Side-chain replacements in an antibody Fv against a molybdopterin synthase subunit

The target is the molybdopterin synthase sulfur carrier subunit from Agaricomycetes.

Target sequence: MSTSAPPEITVLYFAAASTATGLTVERVPLPSGEPLPLTSLADLLVSRHPKTNLDKVLLSSQWSVDADMVDEPEKVVLKGGEEVAVICPVSGG

Starting Fv, with heavy (HC) and light (LC) chains each numbered sequentially: VH: QVQLVQSGAEVKKPGASVKVSCKAFGYNFLENLIHWVRQAPGQGLEWVGWIFPGDGGTRYAQKFQGRVTMTRDTSISTAYMELSRLRSDDTAVYYCARDSPRKLGQVPSWGQGTMVTVSS VL: DIQMTQSPSSVSASVGDRVTIACQASQYIRSLLNWYQQRPGKAPQLLIYKASNLESGVPSRFSGSGSGTDFTLTINSLQPEDFATYYCQQFALTATTFGGGTKLEIK

Predicted structure:
């Protein structure tokens, strides 16, 4: 078991995600210091912003991890140190 | 195809401000970052910051915090970088460059550069 | 911010030579490093992205390697058009940093 601070990721919010959170950037500790499946990140971010429409925004958004668009989120695990961007459609939808 | 066209050379005195423009062609202006990078004569590349035209969000290098402002006009697909309280060591060619949070490192497009000279 | 240290600052070489340029990050950056070529009077051009991936249209004599903090650009069998300045770049959306450059000159 670890006695150090948990690893963190950096989340960047664009467009509707930035509006929903009021943030451009957020540092997010990984729960229990364990690697986090990318498919679990949306719930984590929503839990950090509970009185917003972020849940709806994330349903229509894509992820970018370390500047690569993620086609299959189920194959990605976050270990700490990654930059994760929330990429919202700009033309609506 | 993809093209970034920058405004012309500028000569400024210390203490003044300069605003460089970067007009984008041939791609979706709202979905791509515009980086600003400068290069002093005979020196290396130095990142100034980026703007995301879709929402106007910016990130600036720490060295430029408080002196640089990046904006855009989405109606004319143009990004701007304004640098204030100019010093002689701000003399450089200023480049804009397109990049994408979706496909970074693939075929980045650079403007032709804008020479800014700061002299007494 | 992350500091990027390039070495050497300049190198003289002949057509046909093999040249190796090093870049070291002050912190672990995984493989988030790009290499650029800049010819005099021109904007930089991307050569290598994510440490080892060749940009489309770049000759196969260019290669990149490394991860973590230590990275290398190798040019095999130099051609006359390869005499230029080369920059590494640590990439991150929160901040990005270029190395100081390596000028490759004809001997």
């Amino acid at each position: 078991m670890s006695t150090s601070a948990p690893p963190e990721i950096t989340v960047l919010y664009f467009a509707a995600a930035s509006t929903a959170t009021g943030l451009t950037v957020e540092r997010v500790p990984l729960p229990s210091g364990e690697p986090l499946p990318l498919t679990s990140l949306a719930d984590l971010l929503v839990s950090r912003h509970p009185k917003t429409n972020l849940d709806k925004v994330l349903l229509s958004s894509q992820w970018s991890v370390d500047a690569d668009m993620v086609d299959e989120p189920e194959k990605v695990v976050l270990k700490g140190g990654e930059e994760v961007a929330v990429i919202c459609p700009v033309s609506g939808g | 195809q993809v093209q970034l066209v920058q405004s012309g050379a500028e000569v400024k005195k210390p203490g003044a401000s300069v605003k460089v423009s970067c007009k984008a062609f041939g791609y979706n202006f709202l979905e791509n970052l515009i980086h600003w990078v400068r290069q002093a004569p005979g020196q290396g590349l130095e990142w100034v910051g980026w703007i995301f035209p879709g929402d106007g969000g910016t990130r600036y290098a720490q060295k430029f915090q408080g002196r640089v402002t990046m904006t855009r006009d989405t109606s004319i697909s143009t990004a701007y970088m304004e640098l204030s309280r100019l010093r002689s060591d701000d003399t450089a060619v200023y480049y804009c460059a397109r990049d994408s949070p979706r496909k970074l490192g693939q075929v980045p497009s650079w403007g032709q550069g804008t020479m800014v000279t700061v002299s007494s | 911010d992350i500091q990027m240290t390039q070495s050497p600052s300049s190198v003289s070489a002949s057509v046909g030579d093999r040249v190796t340029i090093a870049c070291q990050a002050s912190q672990y950056i995984r493989s988030l490093l790009n290499w650029y070529q800049q010819r005099p009077g021109k904007a930089p051009q991307l050569l290598i992205y994510k440490a080892s991936n060749l940009e489309s249209g770049v000759p196969s004599r260019f290669s990149g390697s490394g991860s973590g903090t230590d990275f290398t650009l190798t040019i095999n069998s130099l051609q006359p058009e390869d005499f230029a300045t080369y920059y590494c770049q640590q990439f991150a959306l929160t901040a990005t940093t270029f190395g100081g450059g390596t000028k490759l000159e004809i001997k």

All structures and changes in binding described here are computed predictions, and none has been checked by experiment.

The first design makes the replacement HC R102F in the starting Fv, our initial incumbent. HC Arg102 hydrogen-bonds to target Gln62 and rests against Met69. The predicted grip on the target neither tightens nor loosens, so the incumbent stays. Phenylalanine contacts target Met69 and Ile87 and makes a backbone hydrogen bond with Met69, which may offset the lost bond.

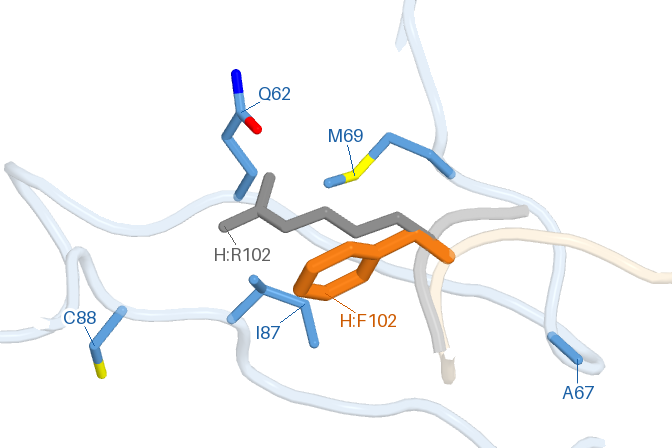
HC R102F near target Gln62, Met69 and Ile87, with the old side chain gray, the new one orange and target residues blue. Only one of the repeated predictions is pictured each time, with dashes for its possible hydrogen bonds; the text goes by what most predictions agree on, which may be fewer bonds.

HC P101S replaces a proline that lies against target Ile87. It is predicted to impair binding and is dropped. The model cannot place this design reliably, so the new contacts are unknown, but a small polar serine plausibly suits the nonpolar isoleucine poorly.

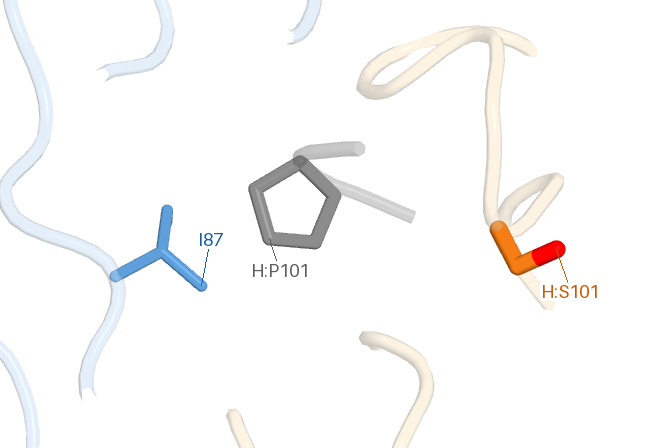
HC P101S, overlaid on the incumbent's pose, beside target Ile87.

HC K103V changes a lysine that only grazes target Ala67. In the model it appears to impair binding severely, and lysine stays. No dependable bound structure emerges, and the lysine's slight contact does not explain so large a loss.

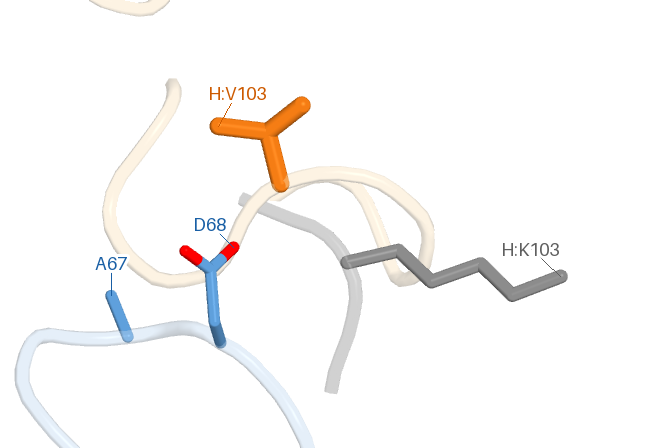
HC K103V, overlaid on the incumbent's pose, near target Ala67 and Asp68.

HC E31K + HC F52Y alters residues touching target Val90 and Phe14, respectively. The pair leaves the Fv an equally good binder by prediction and is not kept. Both contacts persist, which may explain the tolerance. Elsewhere, HC Arg102 trades its bond to target Gln62 for a salt bridge with Asp71.

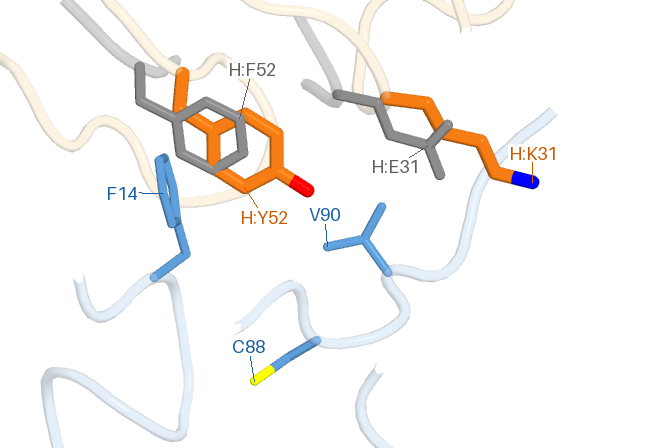
HC E31K + HC F52Y with target Phe14 and Val90.

HC P101Y + LC A92S changes the proline on target Ile87 and an alanine that brushes target Glu83. Carrying both, the Fv is expected to attach more firmly, and this design becomes the incumbent. Tyrosine covers target Phe14, Ile87 and Val90 and hydrogen-bonds to the Cys88 backbone. Serine bonds to target Glu83, although LC Thr94 loses its backbone bond there. Either the broader nonpolar contact or the serine's bond could account for the gain.

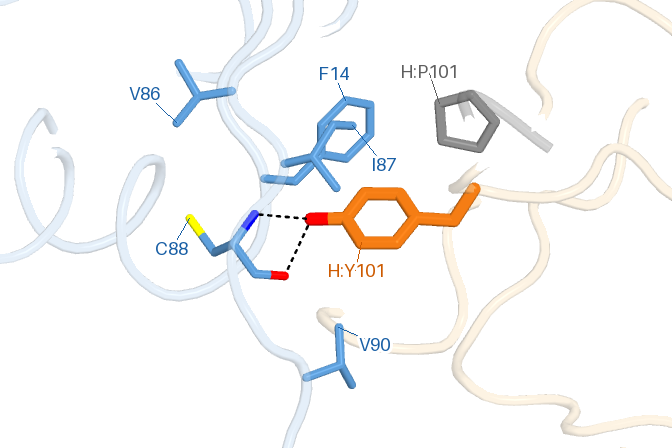
HC P101Y among target Phe14, Ile87, Cys88 and Val90.

LC S31R replaces a serine with no lasting target contact. The prediction is no effect on binding, and the incumbent stands. Arginine finds no stable partner either, so its charge presumably goes unused.

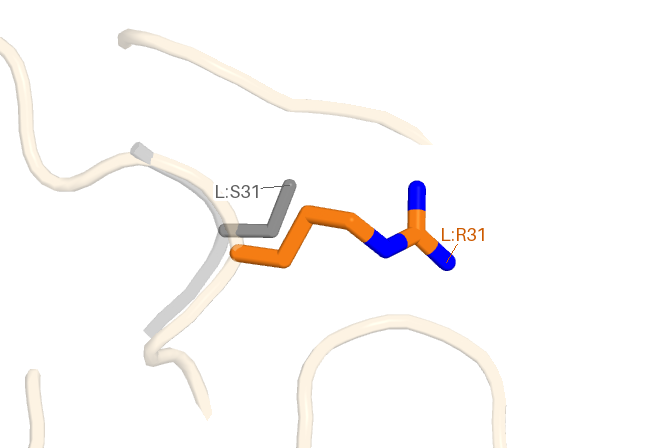
LC S31R, with no target residue near enough to draw.

LC L32G removes a side chain that leans on target Asp66. The computed grip tightens, making this design the incumbent. Glycine has no persistent contact, but LC Arg30 now lies against target Gly81 and Glu82, while LC Lys50 loses its packing against Ala67. Removing a bulky nonpolar group beside an acidic residue may let the loop settle closer.

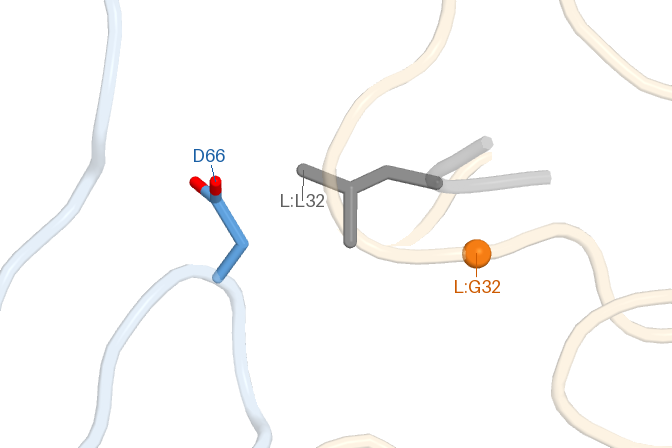
LC L32G beside target Asp66.

LC S31R returns on this new background, where the serine lightly touches target Asp66, Ala67 and Glu83. By prediction it probably makes no difference to binding, so serine stays. Yet arginine now forms salt bridges with target Asp66 and Glu83 and bonds to the Gly81 backbone. The cost of stripping water from charged groups and fixing a flexible side chain may cancel these gains.

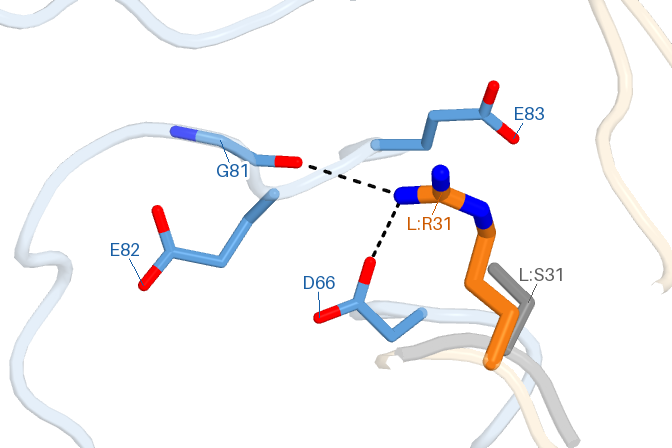
LC S31R with target Asp66, Gly81 and Glu83.

HC G105E + LC S92R replaces a glycine that skims target Ala67 and the serine bonded to target Glu83. The modelled pair appears to impair binding greatly and is discarded. Arginine forms a salt bridge with Glu83, while the new glutamate hardly engages Ala67 and LC Lys50 loses its bond to that residue's backbone. Added negative charge near an acidic surface, or crowding by either larger residue, could be responsible.

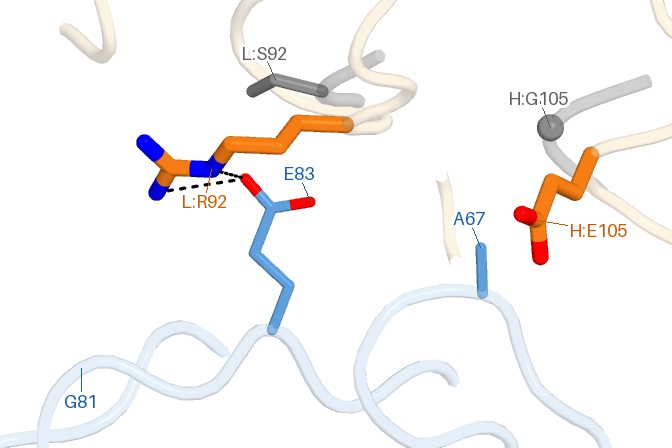
HC G105E + LC S92R near target Ala67, Gly81 and Glu83.

LC F91M exchanges an aromatic ring that sits against target Ala67. It leaves the Fv a weaker predicted binder, so phenylalanine stays. Methionine holds no consistent contact, and packing is also lost between HC Arg102 and target Ile87 and between LC Arg30 and target Asp66. The rigid ring may brace the interface in a way a flexible chain cannot.

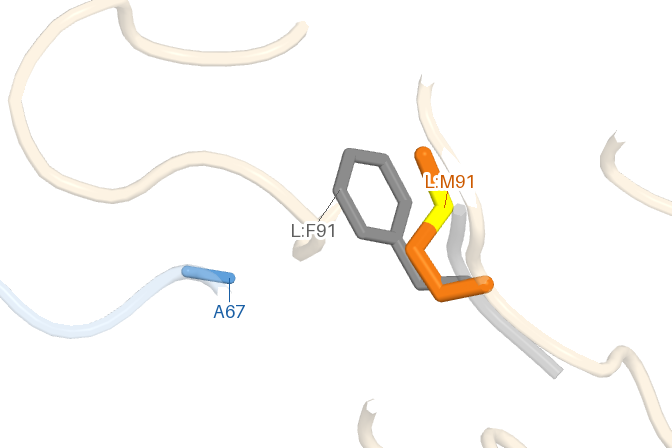
LC F91M beside target Ala67.

HC Y101L replaces the tyrosine that spans target Phe14, Ile87 and Val90 and bonds to the Cys88 backbone. With leucine, the Fv is expected to attach more firmly, and this design takes over as incumbent. Leucine keeps only the Phe14 and Ile87 contacts, but HC Leu33 now meets target Phe14, and HC Trp50 reaches target Leu12 and Thr24. A more compact hydrophobic residue seems to let its neighbors close in, outweighing the lost hydrogen bond.

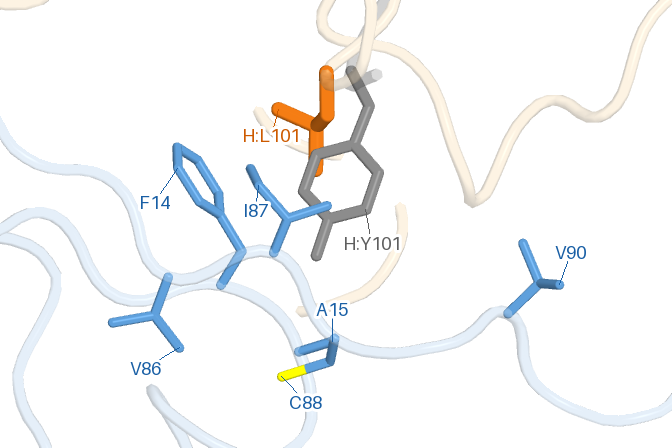
HC Y101L among target Phe14, Ile87, Cys88 and Val90.

HC T58H alters a threonine in marginal contact with target Thr24. The predicted verdict is unchanged binding, and the incumbent remains. Histidine is just as marginal, suggesting that this position contributes little.

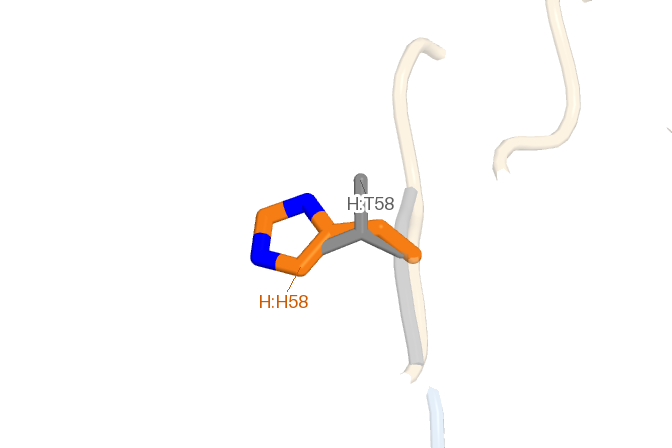
HC T58H, with no target residue close enough to show.

HC E31D shortens an acidic side chain resting on target Val90. The modelled grip is neither tighter nor looser, so glutamate stays. Aspartate keeps the contact, which apparently does not demand a particular length.

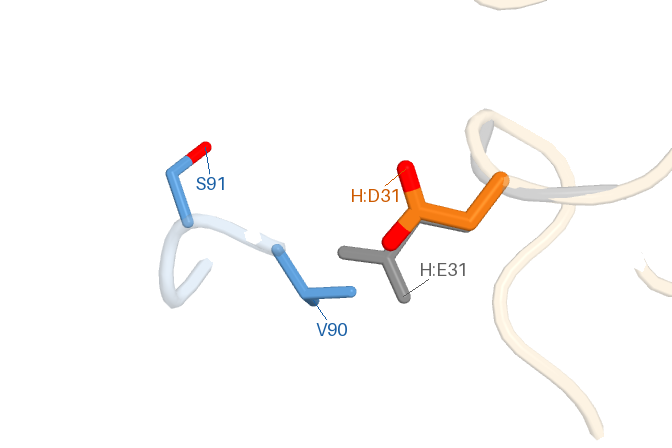
HC E31D near target Val90 and Ser91.

HC E31Y + HC G57Y changes that same glutamate on target Val90 and a glycine that scarcely reaches target Thr24. The pair is predicted to impair binding sharply and is dropped. HC Tyr31 retains the Val90 contact and HC Tyr57 packs against and hydrogen-bonds to Thr24, but HC Trp50 loses target Leu12 and Thr24. Bulk at HC position 57 may displace the tryptophan, though neither replacement is tested alone.

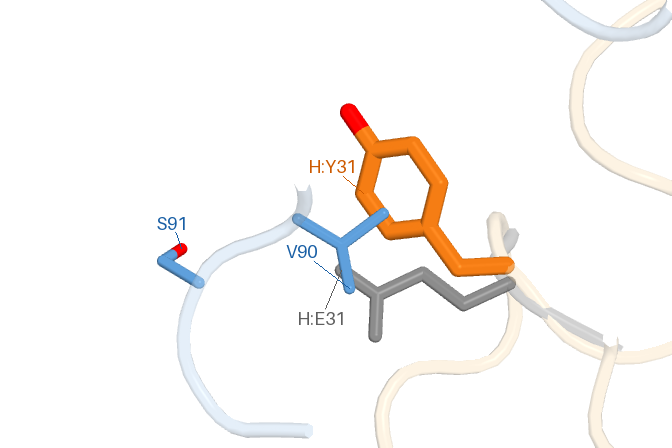
HC E31Y near target Val90 and Ser91.

HC F52Y + LC R30Y replaces a phenylalanine on target Phe14 and Ala15 and an arginine salt-bridged to target Asp66 and Glu82. As modelled, the pair appears to weaken binding, and the incumbent holds. HC Tyr52 keeps only Phe14, and LC Tyr30 merely grazes Asp66. The lost salt bridges are a plausible cause, since HC F52Y was tolerated in an earlier pair, but the effects are not separated.

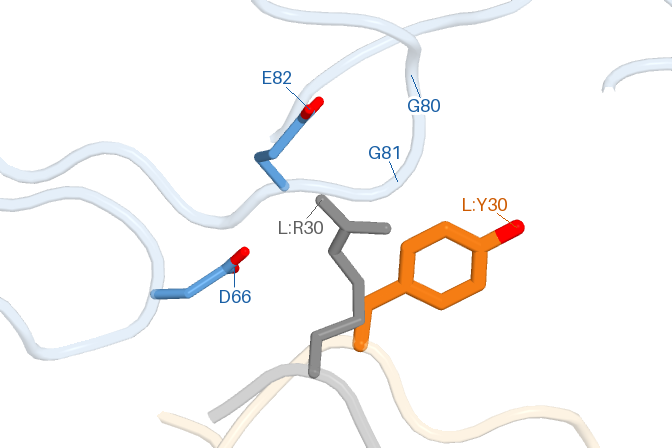
LC R30Y with target Asp66, Gly81 and Glu82.

LC T94H changes a threonine hydrogen-bonded to target Glu83. It leaves the Fv a weaker binder in the prediction and is not kept. Histidine preserves a hydrogen bond to Glu83 and adds packing and a backbone bond, so the contacts do not explain the loss.

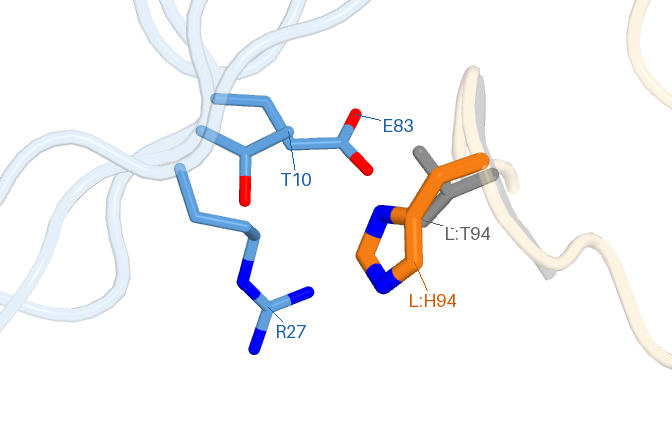
LC T94H near target Thr10, Arg27 and Glu83.

LC S92T + LC L93T replaces the serine bonded to target Glu83 and a leucine that touches target Leu12 and makes a backbone bond to Glu83. Carrying both, the Fv is expected to attach far less firmly, so the incumbent stays. LC Thr93 touches target Thr10, Leu12 and Glu83 and keeps the backbone bond. However, LC positions 92 and 94 lose their hydrogen bonds to Glu83, and LC Phe91 leaves target Ala67. Adjacent side chains that branch close to the backbone may distort this loop.

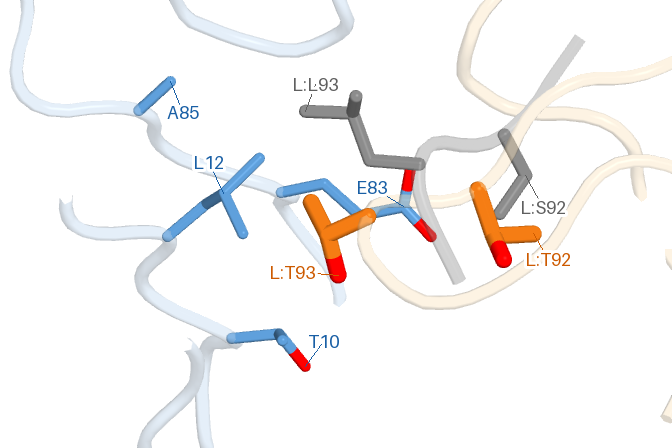
LC S92T + LC L93T with target Thr10, Leu12 and Glu83.

The best design overall is HC P101L + LC L32G + LC A92S relative to the starting Fv. It is predicted to bind far more strongly than the start, with a confidently modelled interface.

Its sequence: VH: QVQLVQSGAEVKKPGASVKVSCKAFGYNFLENLIHWVRQAPGQGLEWVGWIFPGDGGTRYAQKFQGRVTMTRDTSISTAYMELSRLRSDDTAVYYCARDSLRKLGQVPSWGQGTMVTVSS VL: DIQMTQSPSSVSASVGDRVTIACQASQYIRSGLNWYQQRPGKAPQLLIYKASNLESGVPSRFSGSGSGTDFTLTINSLQPEDFATYYCQQFSLTATTFGGGTKLEIK

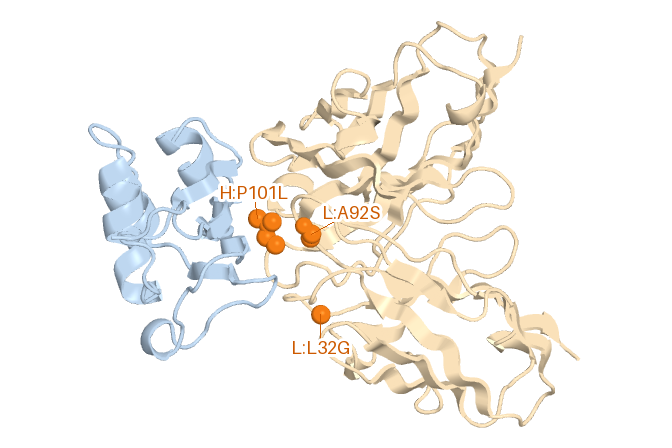
The whole final complex, with the target pale blue, the Fv pale orange and side chains that differ from the start as orange spheres.

The predictions favor a binder that covers the target's nonpolar Leu12, Phe14 and Ile87 with closely fitting hydrophobic residues. HC Leu33, Trp50 and Phe52 surround Phe14, and leucine is the preferred residue among those tried at HC position 101. LC Leu93 covers target Leu12, and the ring of LC Phe91 suits target Ala67.

On the acidic surface, the favored design pairs LC Arg30 with target Asp66 and Glu82, and LC Lys50 with target Asp68. It offers target Glu83 the small hydroxyl side chains of LC Ser92 and Thr94, leaves room with glycine at LC position 32, and retains HC Lys103 despite its slight contact.

The predictions argue against serine at HC position 101, valine at HC 103, methionine at LC 91 and histidine at LC 94. With less certainty, because the replacements come in pairs, they also discourage enlarging HC Gly57 or Gly105, removing the charge of LC Arg30, or disturbing LC Ser92 and Leu93. Extra contacts alone, even salt bridges, do not ensure stronger predicted binding, so judge each replacement also by what happens to its neighbors.